# Nanobody variants against a DUF3888 domain-containing protein from Bacillales

Target sequence: MKKIINAVMLSMAILVPQTNDLAFAKPIQDSEQLRVDDMLMLFMTPNIYEAIGDYYYPNILKVKPEIEPWHISVIDTHRVNGFRGFVFSITVEVEPSLGHHVPVGKDHLTFRVSVGPSVRLINHNHIASYGLPSELQEWAVR

Starting nanobody, numbered sequentially along the chain: QVQLQESGGGLVQAGGSLRLSCAASGSDDIFFSMGWYRQAPGKQREFVAISGQRGNLYAGSVKGRFTISRDNAKNTVYLQMNSLEPEDTAVYYCNVGLGGQDYWGQGTQVTVSA

Predicted structure:
């Protein structure tokens, strides 16, 4: 009985990561969708910075990591209350860094977006941690 | 097309100071982070400092002696180098990232004599 339940839960988890990989293809040309997504991410920057800053500083890093806008990807959106409802769920993947090319981790953030505007973090799923190179080791909490 | 122009390198005696500048042109973007790397002869390019939106970071070997700053209105980053040591002798490169692509300046030579 427990083995059957575990197998079902594992199968559902496997399906979700495959969809996310397709959504993360690096863009090679401009589009209206890319411009809209990029602008949306700029407007959400304070909420993303707060969530990532709170996770990494001060328990993991001695500074709050940088988040470059091209390292934020929208991986899921949906309406909570059906057609033309104005409560949205958005999940983003974030790769925070020290400087512009030293990644420190990968995280999924889910926000509830509604009239106000109101933007609330409802889930923070830490996906991966990356080690620092020797020249940046002083910024890690031991 | 992003173009980076470094200036301010030169020859200085140990204990002296230099100020490097790097102006970015060819884009109206305000860069999220701008940084400095250096390469001594026969060594790999190494991180020196970066100015980001969340603050500044320094390599351990330059912390307390070097100060990075920037002027976003001019899209220019500066590196104030104090208490220079012969080990600081290198070509210093300006670096920015935009859209996942790295841009590098041509470099400016800093030579610290004993």
């Amino acid at each position: 009985m427990k083995k059957i339940i575990n197998a079902v839960m594992l199968s559902m988890a496997i399906l979700v990561p495959q969809t996310n990989d397709l959504a993360f293809a690096k863009p090679i040309q401009d589009s209206e969708q890319l411009r809209v997504d990029d602008m949306l991410m700029l407007f959400m920057t304070p909420n993303i910075y707060e969530a990532i800053g709170d996770y990494y500083y001060p328990n993991i890093l001695k500074v709050k990591p940088e988040i470059e806008p091209w390292h934020i990807s929208v991986i899921d959106t949906h309406r909570v209350n059906g057609f033309r409802g104005f409560v949205f769920s958005i999940t983003v993947e974030v790769e925070p860094s020290l400087g512009h090319h030293v990644p420190v981790g990968k995280d999924h953030l889910t926000f509830r977006v509604s009239v106000g505007p109101s933007v609330r973090l409802i889930n923070h799923n830490h996906i991966a941690s990356y080690g620092l190179p020797s020249e940046l080791q002083e910024w890690a909490v031991r | 097309q992003v173009q980076l122009q470094e200036s301010g390198g030169g020859l200085v005696q140990a204990g002296g100071s230099l100020r490097l500048s790097c102006a970015a042109s060819g884009s109206d973007d305000i860069f999220f982070s701008m940084g400095w790397y250096r390469q001594a002869p026969g060594k790999q390019r190494e991180f020196v400092a970066i100015s980001g939106q969340r603050g500044n970071l320094y390599a351990g070997s330059v912390k307390g002696r070097f100060t990075i700053s920037r002027d976003n209105a001019k899209n220019t980053v500066y590196l104030q180098m104090n208490s220079l040591e012969p080990e600081d002798t290198a070509v210093y490169y300006c670096n920015v990232g935009l859209g996942g692509q790295d841009y590098w300046g041509q470099g400016t030579q800093v030579t610290v004599s004993a």

All structures and binding effects described here were predicted computationally, not measured.

## Isoleucine 50 to asparagine, arginine 54 to methionine, leucine 98 to methionine

With these replacements in CDR2 and CDR3, the variant ranked level with the starting design, which remained the incumbent. Asn50 still lay against target Gly99 but lost isoleucine's contact with target His100. Met54 kept arginine's packing on target Tyr49, Lys64 and Glu66 while removing a positive charge near that lysine. Met98, like leucine, only grazed target Trp70.

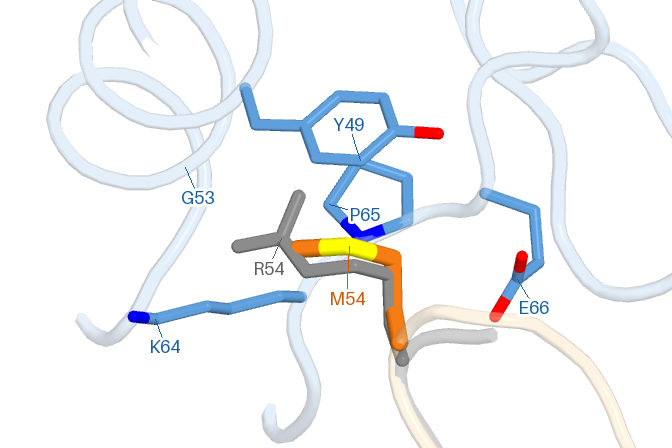
Arginine 54 to methionine near target Tyr49, Lys64 and Glu66, with the old side chain gray, the new one orange and target residues blue. These views use one predicted model apiece and draw its polar contacts as dashes; some don't hold up in repeat predictions, and the text doesn't count them.

## Phenylalanine 32 to leucine, tyrosine 58 to valine, aspartate 102 to phenylalanine

This variant, altered in all three CDRs, ranked far lower than the incumbent. It could not be placed reliably on the target. Previously, Phe32 had rested on target Pro69, Tyr58 had made a backbone hydrogen bond to target Trp139, and Asp102 had hydrogen-bonded to target His100. Losing the aromatic ring at 32 or the carboxylate at 102 might have been costly, but their effects could not be separated.

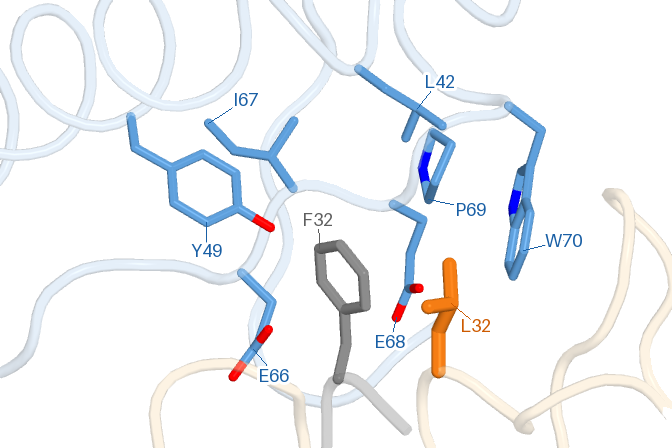
Phenylalanine 32 to leucine beside target Glu68, Pro69 and Trp70.

## Arginine 54 to valine

Valine at this CDR2 position left predicted affinity essentially unchanged, and the incumbent stayed. It preserved the packing on target Tyr49, Lys64 and Glu66 and the backbone hydrogen bond to Glu66, although binder Ser33 lost its bond to target Glu68. Removing the like charge near target Lys64 brought no net gain, suggesting that the position needed neither a charge nor a long side chain.

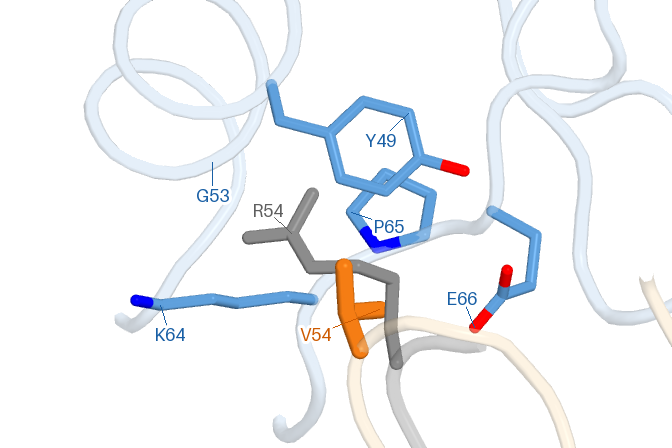
Arginine 54 to valine near target Tyr49, Lys64 and Glu66.

## Asparagine 95 to arginine, leucine 98 to threonine, glycine 99 to aspartate

These CDR3 replacements were computed to be neutral overall and were not kept. Arg95 packed against and hydrogen-bonded to target His100, as asparagine had. Thr98 and Asp99 remained at the fringe of target Trp70, so their new polar groups apparently had little to engage.

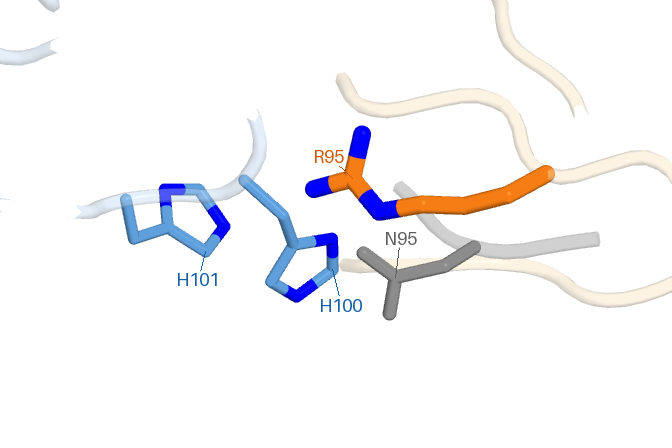
Asparagine 95 to arginine beside target His100 and His101.

## Glycine 52 to histidine, leucine 98 to proline, glycine 100 to serine

The variant ranked about the same as the incumbent and did not replace it. His52 in CDR2 leaned on target Glu66 and Ser100 in CDR3 on target Trp70, where the glycines had hardly made contact, while Pro98 had no consistent partner. The added packing may have been offset by lost hydrogen bonds, from binder Gln53 to target Glu66 and from binder Ser33 to target Glu68.

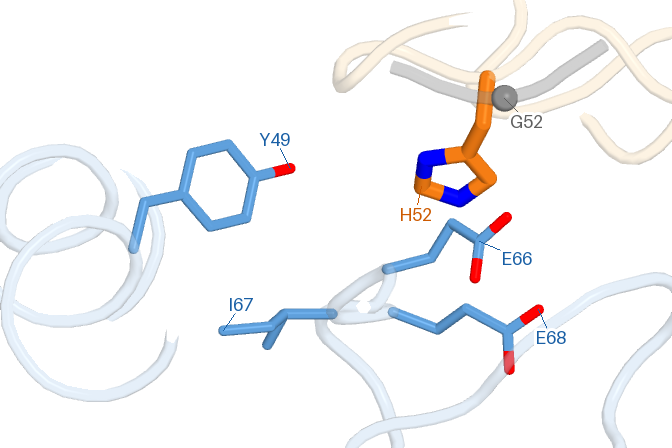
Glycine 52 to histidine near target Tyr49 and Glu66.

## Glycine 55 to glutamine, leucine 57 to valine, tyrosine 58 to serine

Together, these CDR2 replacements were predicted to improve binding, and the variant became the incumbent. Gly55 had made no lasting contact, whereas Gln55 packed on target Glu66 and Leu98 and hydrogen-bonded to the backbone of target Ser97 and Gly99. A glutamine amide can both donate and accept hydrogen bonds, which suits exposed loop backbone.

Val57 retained target Leu98 and Trp139, exchanging contact with target Val63 for Gly99. Ser58 kept the backbone bond to target Trp139, and binder Gly60 gained a backbone-to-backbone bond with target Glu135. Bridging two target loops through Gln55 was a plausible source of the gain, though that replacement was not tested alone.

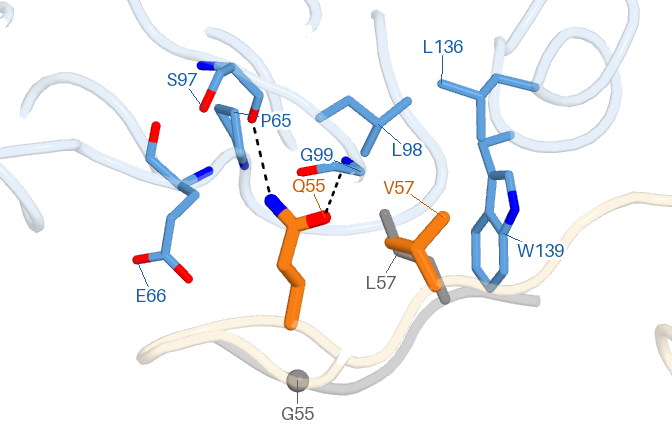
Leucine 57 to valine and glycine 55 to glutamine among target Glu66, Ser97, Leu98, Gly99 and Trp139.

## Glutamine 53 to serine, glycine 99 to serine, glycine 100 to asparagine

Predicted affinity was lower for this combination than for the new incumbent. Ser53 in CDR2 added hydrogen bonds to target Tyr49 and Glu66. In CDR3, Asn100 settled against target Trp70, which Ser99 only brushed. However, binder Gln55 lost its bonds to the backbone of target Ser97 and Gly99, perhaps outweighing the new contacts.

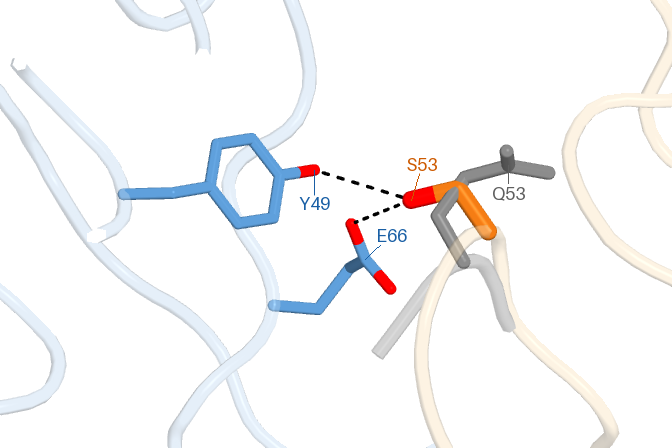
Glutamine 53 to serine beside target Tyr49 and Glu66.

## Valine 57 to tryptophan

Enlarging this CDR2 side chain was computed to be unfavorable. Trp57 kept valine's contacts with target Leu98, Gly99 and Trp139 and also reached Leu136, but framework residue Tyr37 of the binder lost its packing and hydrogen bond with target His100. The bulky indole may have covered more of the hydrophobic patch at the cost of the fit elsewhere.

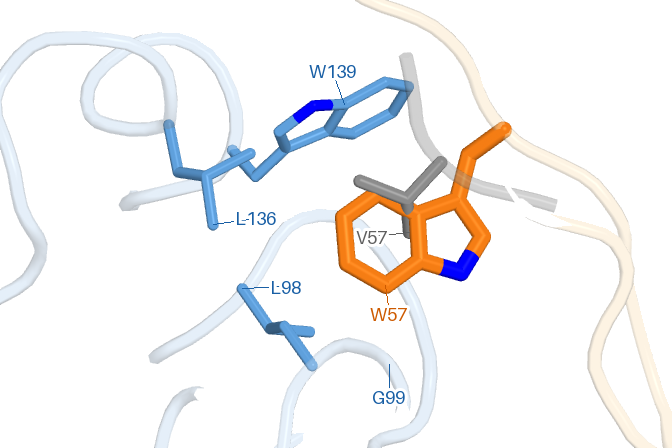
Valine 57 to tryptophan among target Leu98, Gly99, Leu136 and Trp139.

## Phenylalanine 32 to arginine, glycine 100 to serine, aspartate 102 to serine

These replacements in CDR1 and CDR3 were predicted to impair binding severely. No dependable binding arrangement emerged. In the incumbent, Phe32 had lain across target Glu66, Glu68, Pro69 and Trp70, and Asp102 had hydrogen-bonded to target His100 and His101. Ser100 had been tolerated in an earlier combination, whereas both variants altering Phe32 and Asp102 ranked far lower. That implicated one or both of those residues.

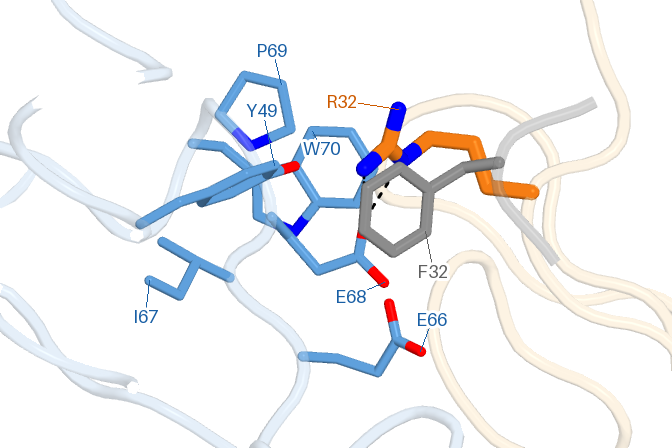
Phenylalanine 32 to arginine near target Glu66, Glu68, Pro69 and Trp70.

## Glycine 52 to serine

Serine alone at this CDR2 position ranked far below the incumbent. It formed a hydrogen bond to target Glu66, which glycine had only skimmed, but the nanobody shifted on the target. Binder Phe32 lost contact with target Glu66, binder Tyr37 lost its bond to target His100, and binder Glu46 approached the like-charged target Glu138. The new bond apparently did not compensate for the displacement.

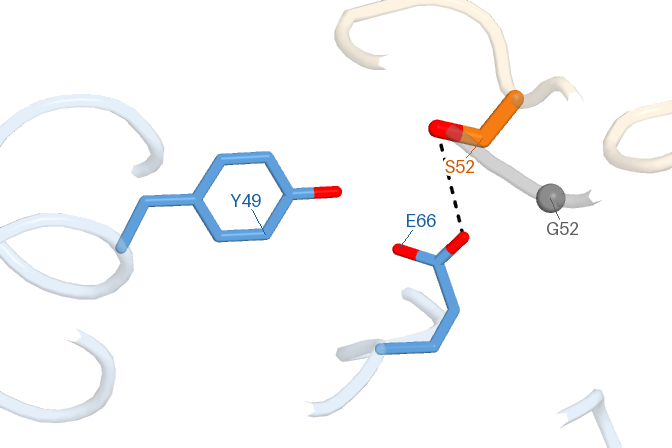
Glycine 52 to serine beside target Tyr49 and Glu66.

## Valine 57 to glycine

Removing the side chain at 57 lowered predicted affinity. Glycine gave up the packing on target Leu98 and Gly99 and scarcely reached Trp139, which also lost contact with binder Lys63. Since tryptophan had ranked lower too, this patch seemed to prefer a hydrophobic side chain of modest size.

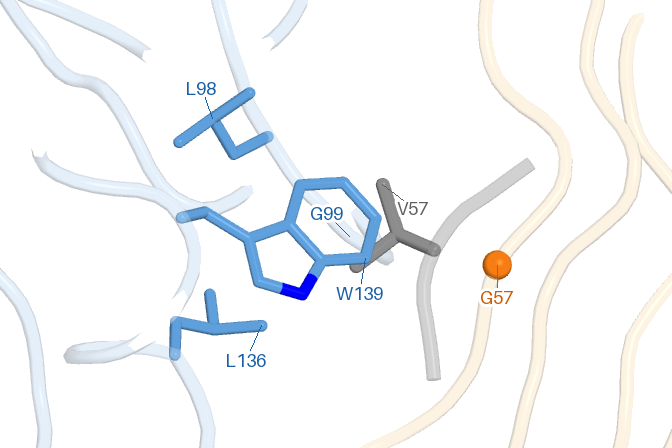
Valine 57 to glycine near target Leu98, Gly99 and Trp139.

## Alanine 59 to leucine

Leucine at this CDR2 position was computed to be strongly unfavorable. Like alanine, it made only marginal contact with target Glu135. Binder Ser33 gained hydrogen bonds, but binder Tyr37 lost its hold on target His100 and binder Phe32 its contact with target Glu66. The local contacts did not explain so large a drop.

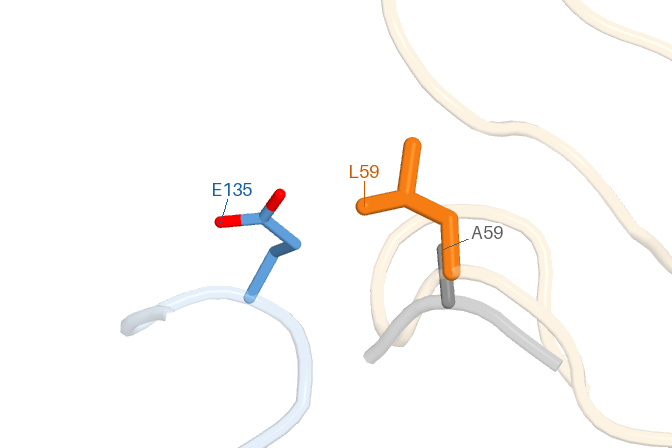
Alanine 59 to leucine near target Glu135.

## Alanine 59 to tyrosine

The tyrosine variant also ranked far lower. Its ring merely grazed target Glu135, Glu138 and Trp139, while binder Gln55 lost its bonds to target Ser97 and Gly99 and binder Val57 left target Leu98. Both larger residues at 59 thus disturbed contacts elsewhere, suggesting that a small side chain helped the nanobody seat properly.

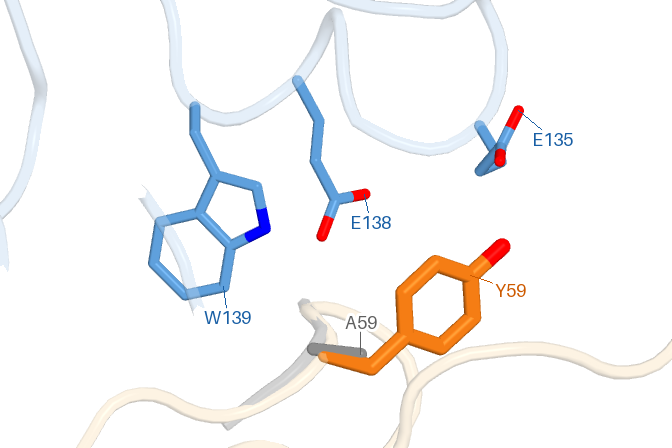
Alanine 59 to tyrosine near target Glu135, Glu138 and Trp139, with the old binder superimposed on the new pose.

## Glycine 52 to serine, arginine 54 to leucine, glycine 100 to threonine

This set of replacements was predicted to impair binding. Ser52 packed on and hydrogen-bonded to target Glu66, and Thr100 met target Trp70. Leu54 lost arginine's contact with target Lys64 and its bonds to the backbone of target Tyr49 and Pro65. Binder Gln55 also lost its bond to target Gly99. Ser52 was a likely contributor, having been unfavorable alone.

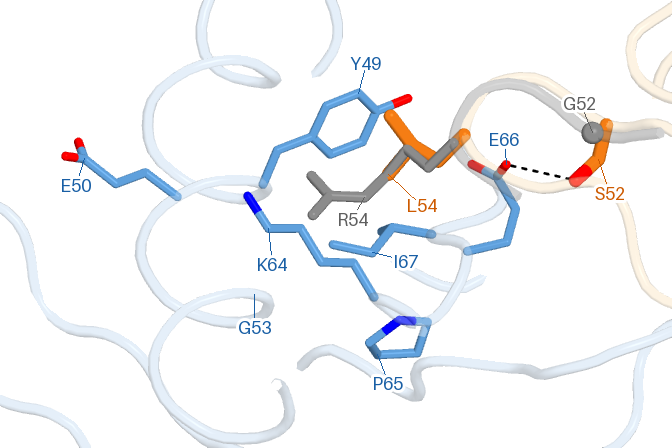
Arginine 54 to leucine and glycine 52 to serine near target Tyr49, Lys64, Pro65 and Glu66.

## Aspartate 29 to glutamate, glutamine 55 to lysine, valine 57 to leucine

Predicted affinity was much lower with these replacements. Position 29 in CDR1 had no persistent target contact before or after, and Leu57 returned to its original partners, target Val63, Leu98 and Trp139. Lys55 packed only on target Val63, abandoning glutamine's contacts with target Glu66, Ser97, Leu98 and Gly99. The result fitted an important role for the glutamine amide without isolating it.

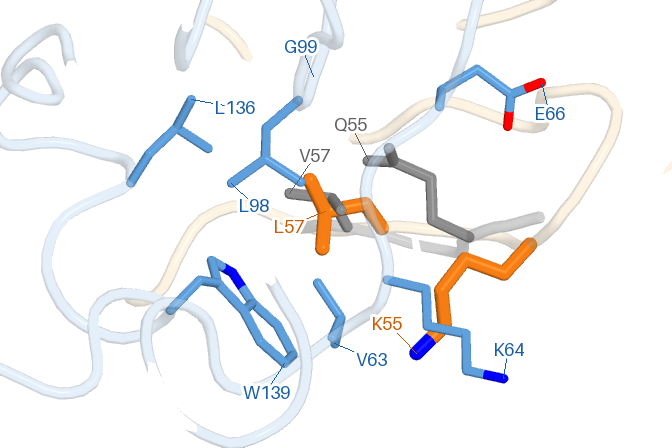
Glutamine 55 to lysine and valine 57 to leucine among target Val63, Glu66, Leu98, Gly99 and Trp139.

## Glycine 97 to asparagine

Asparagine at this CDR3 position ranked higher, and the variant became the incumbent. Glycine had made no regular contact, whereas Asn97 packed on target Trp70, and binder Asn95 regained its hydrogen bond to target His100. A flat amide can rest against an indole ring, and here it appeared to add contact without disturbing the rest of the interface.

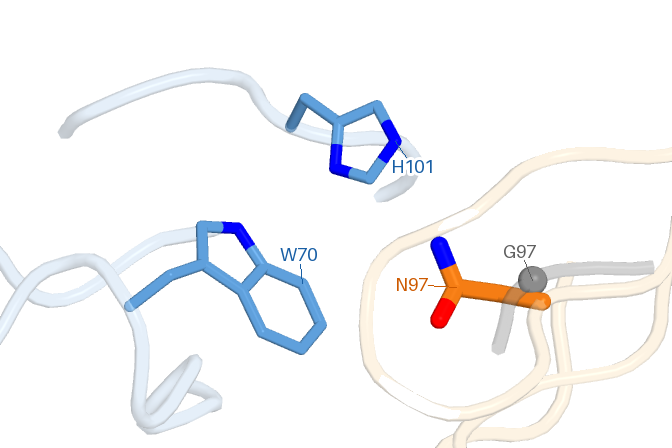
Glycine 97 to asparagine near target Trp70 and His101.

## Serine 58 to tyrosine

Restoring the original CDR2 tyrosine made no appreciable difference to predicted binding, so the incumbent kept serine. Tyr58 added packing on target Trp139 and maintained the backbone hydrogen bond to it. That bond, available to either residue, seemed to matter more than the side chain.

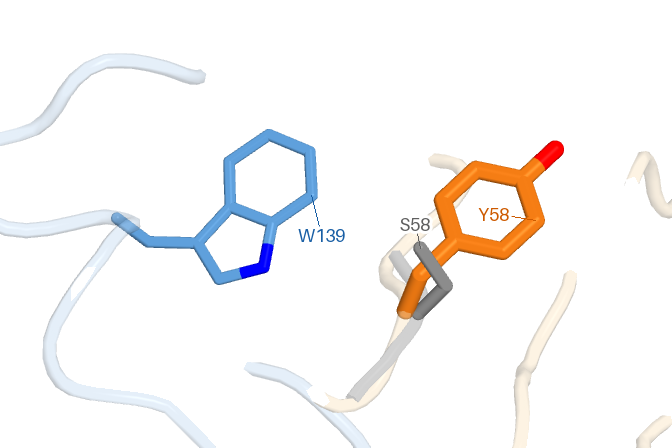
Serine 58 to tyrosine beside target Trp139, with the old binder superimposed on the new pose.

## Glycine 52 to leucine

Leucine at 52 was computed to be unfavorable. It pressed against target Glu66, but binder Arg54 lost its backbone bond to that residue, and binder Gln55 lost its packing on target Glu66 and Leu98. A side chain here probably competed with its CDR2 neighbors, although histidine had been tolerated in a combination made before Gln55 was introduced.

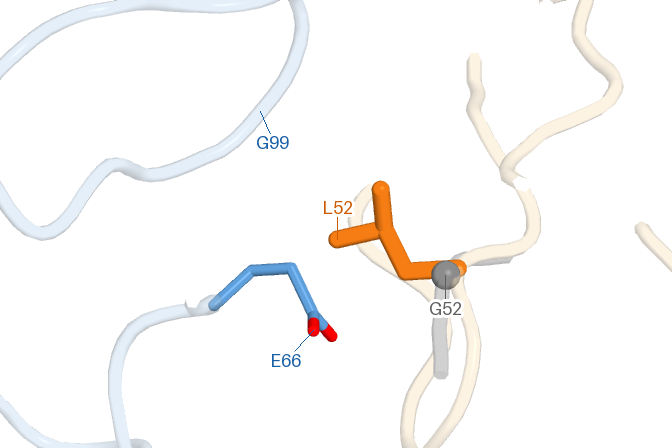
Glycine 52 to leucine near target Glu66 and Gly99.

## The final design

The best design carried glycine 55 to glutamine, leucine 57 to valine, tyrosine 58 to serine and glycine 97 to asparagine. It ranked far higher than the starting nanobody, and its interface was predicted with moderate confidence.

Final sequence: QVQLQESGGGLVQAGGSLRLSCAASGSDDIFFSMGWYRQAPGKQREFVAISGQRQNVSAGSVKGRFTISRDNAKNTVYLQMNSLEPEDTAVYYCNVNLGGQDYWGQGTQVTVSA

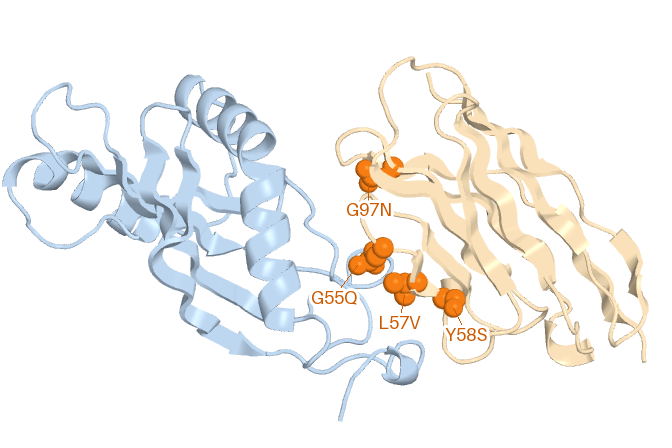
The whole final complex, with the target pale blue, the binder pale orange and the side chains that differ from the start as orange spheres.

## What the predictions favored against this target

The modelled interface lay mostly on target loops, with CDR2 at its center. The predictions favored glutamine at binder position 55, hydrogen-bonding to the backbone of target Lys64, Ser97 and Gly99, and a compact hydrophobic residue at 57, against target Leu98, Gly99 and Trp139. Binder positions 53, 54, 58 and 60 supplied backbone hydrogen bonds, and 54 and 58 tolerated quite different side chains.

Asparagine at binder position 97 was favored against target Trp70. The best design also kept aromatic Phe32 over target Pro69 and Trp70, and Tyr37, Asn95 and Asp102 as hydrogen-bonding partners for target His100, although these were not tested singly.

The predictions argued against adding a side chain at 52 once Gln55 was present, enlarging Ala59, placing glycine or tryptophan at 57, and replacing Phe32 and Asp102 together. New contacts generally brought no predicted benefit when they displaced those made by binder Gln55 or Tyr37.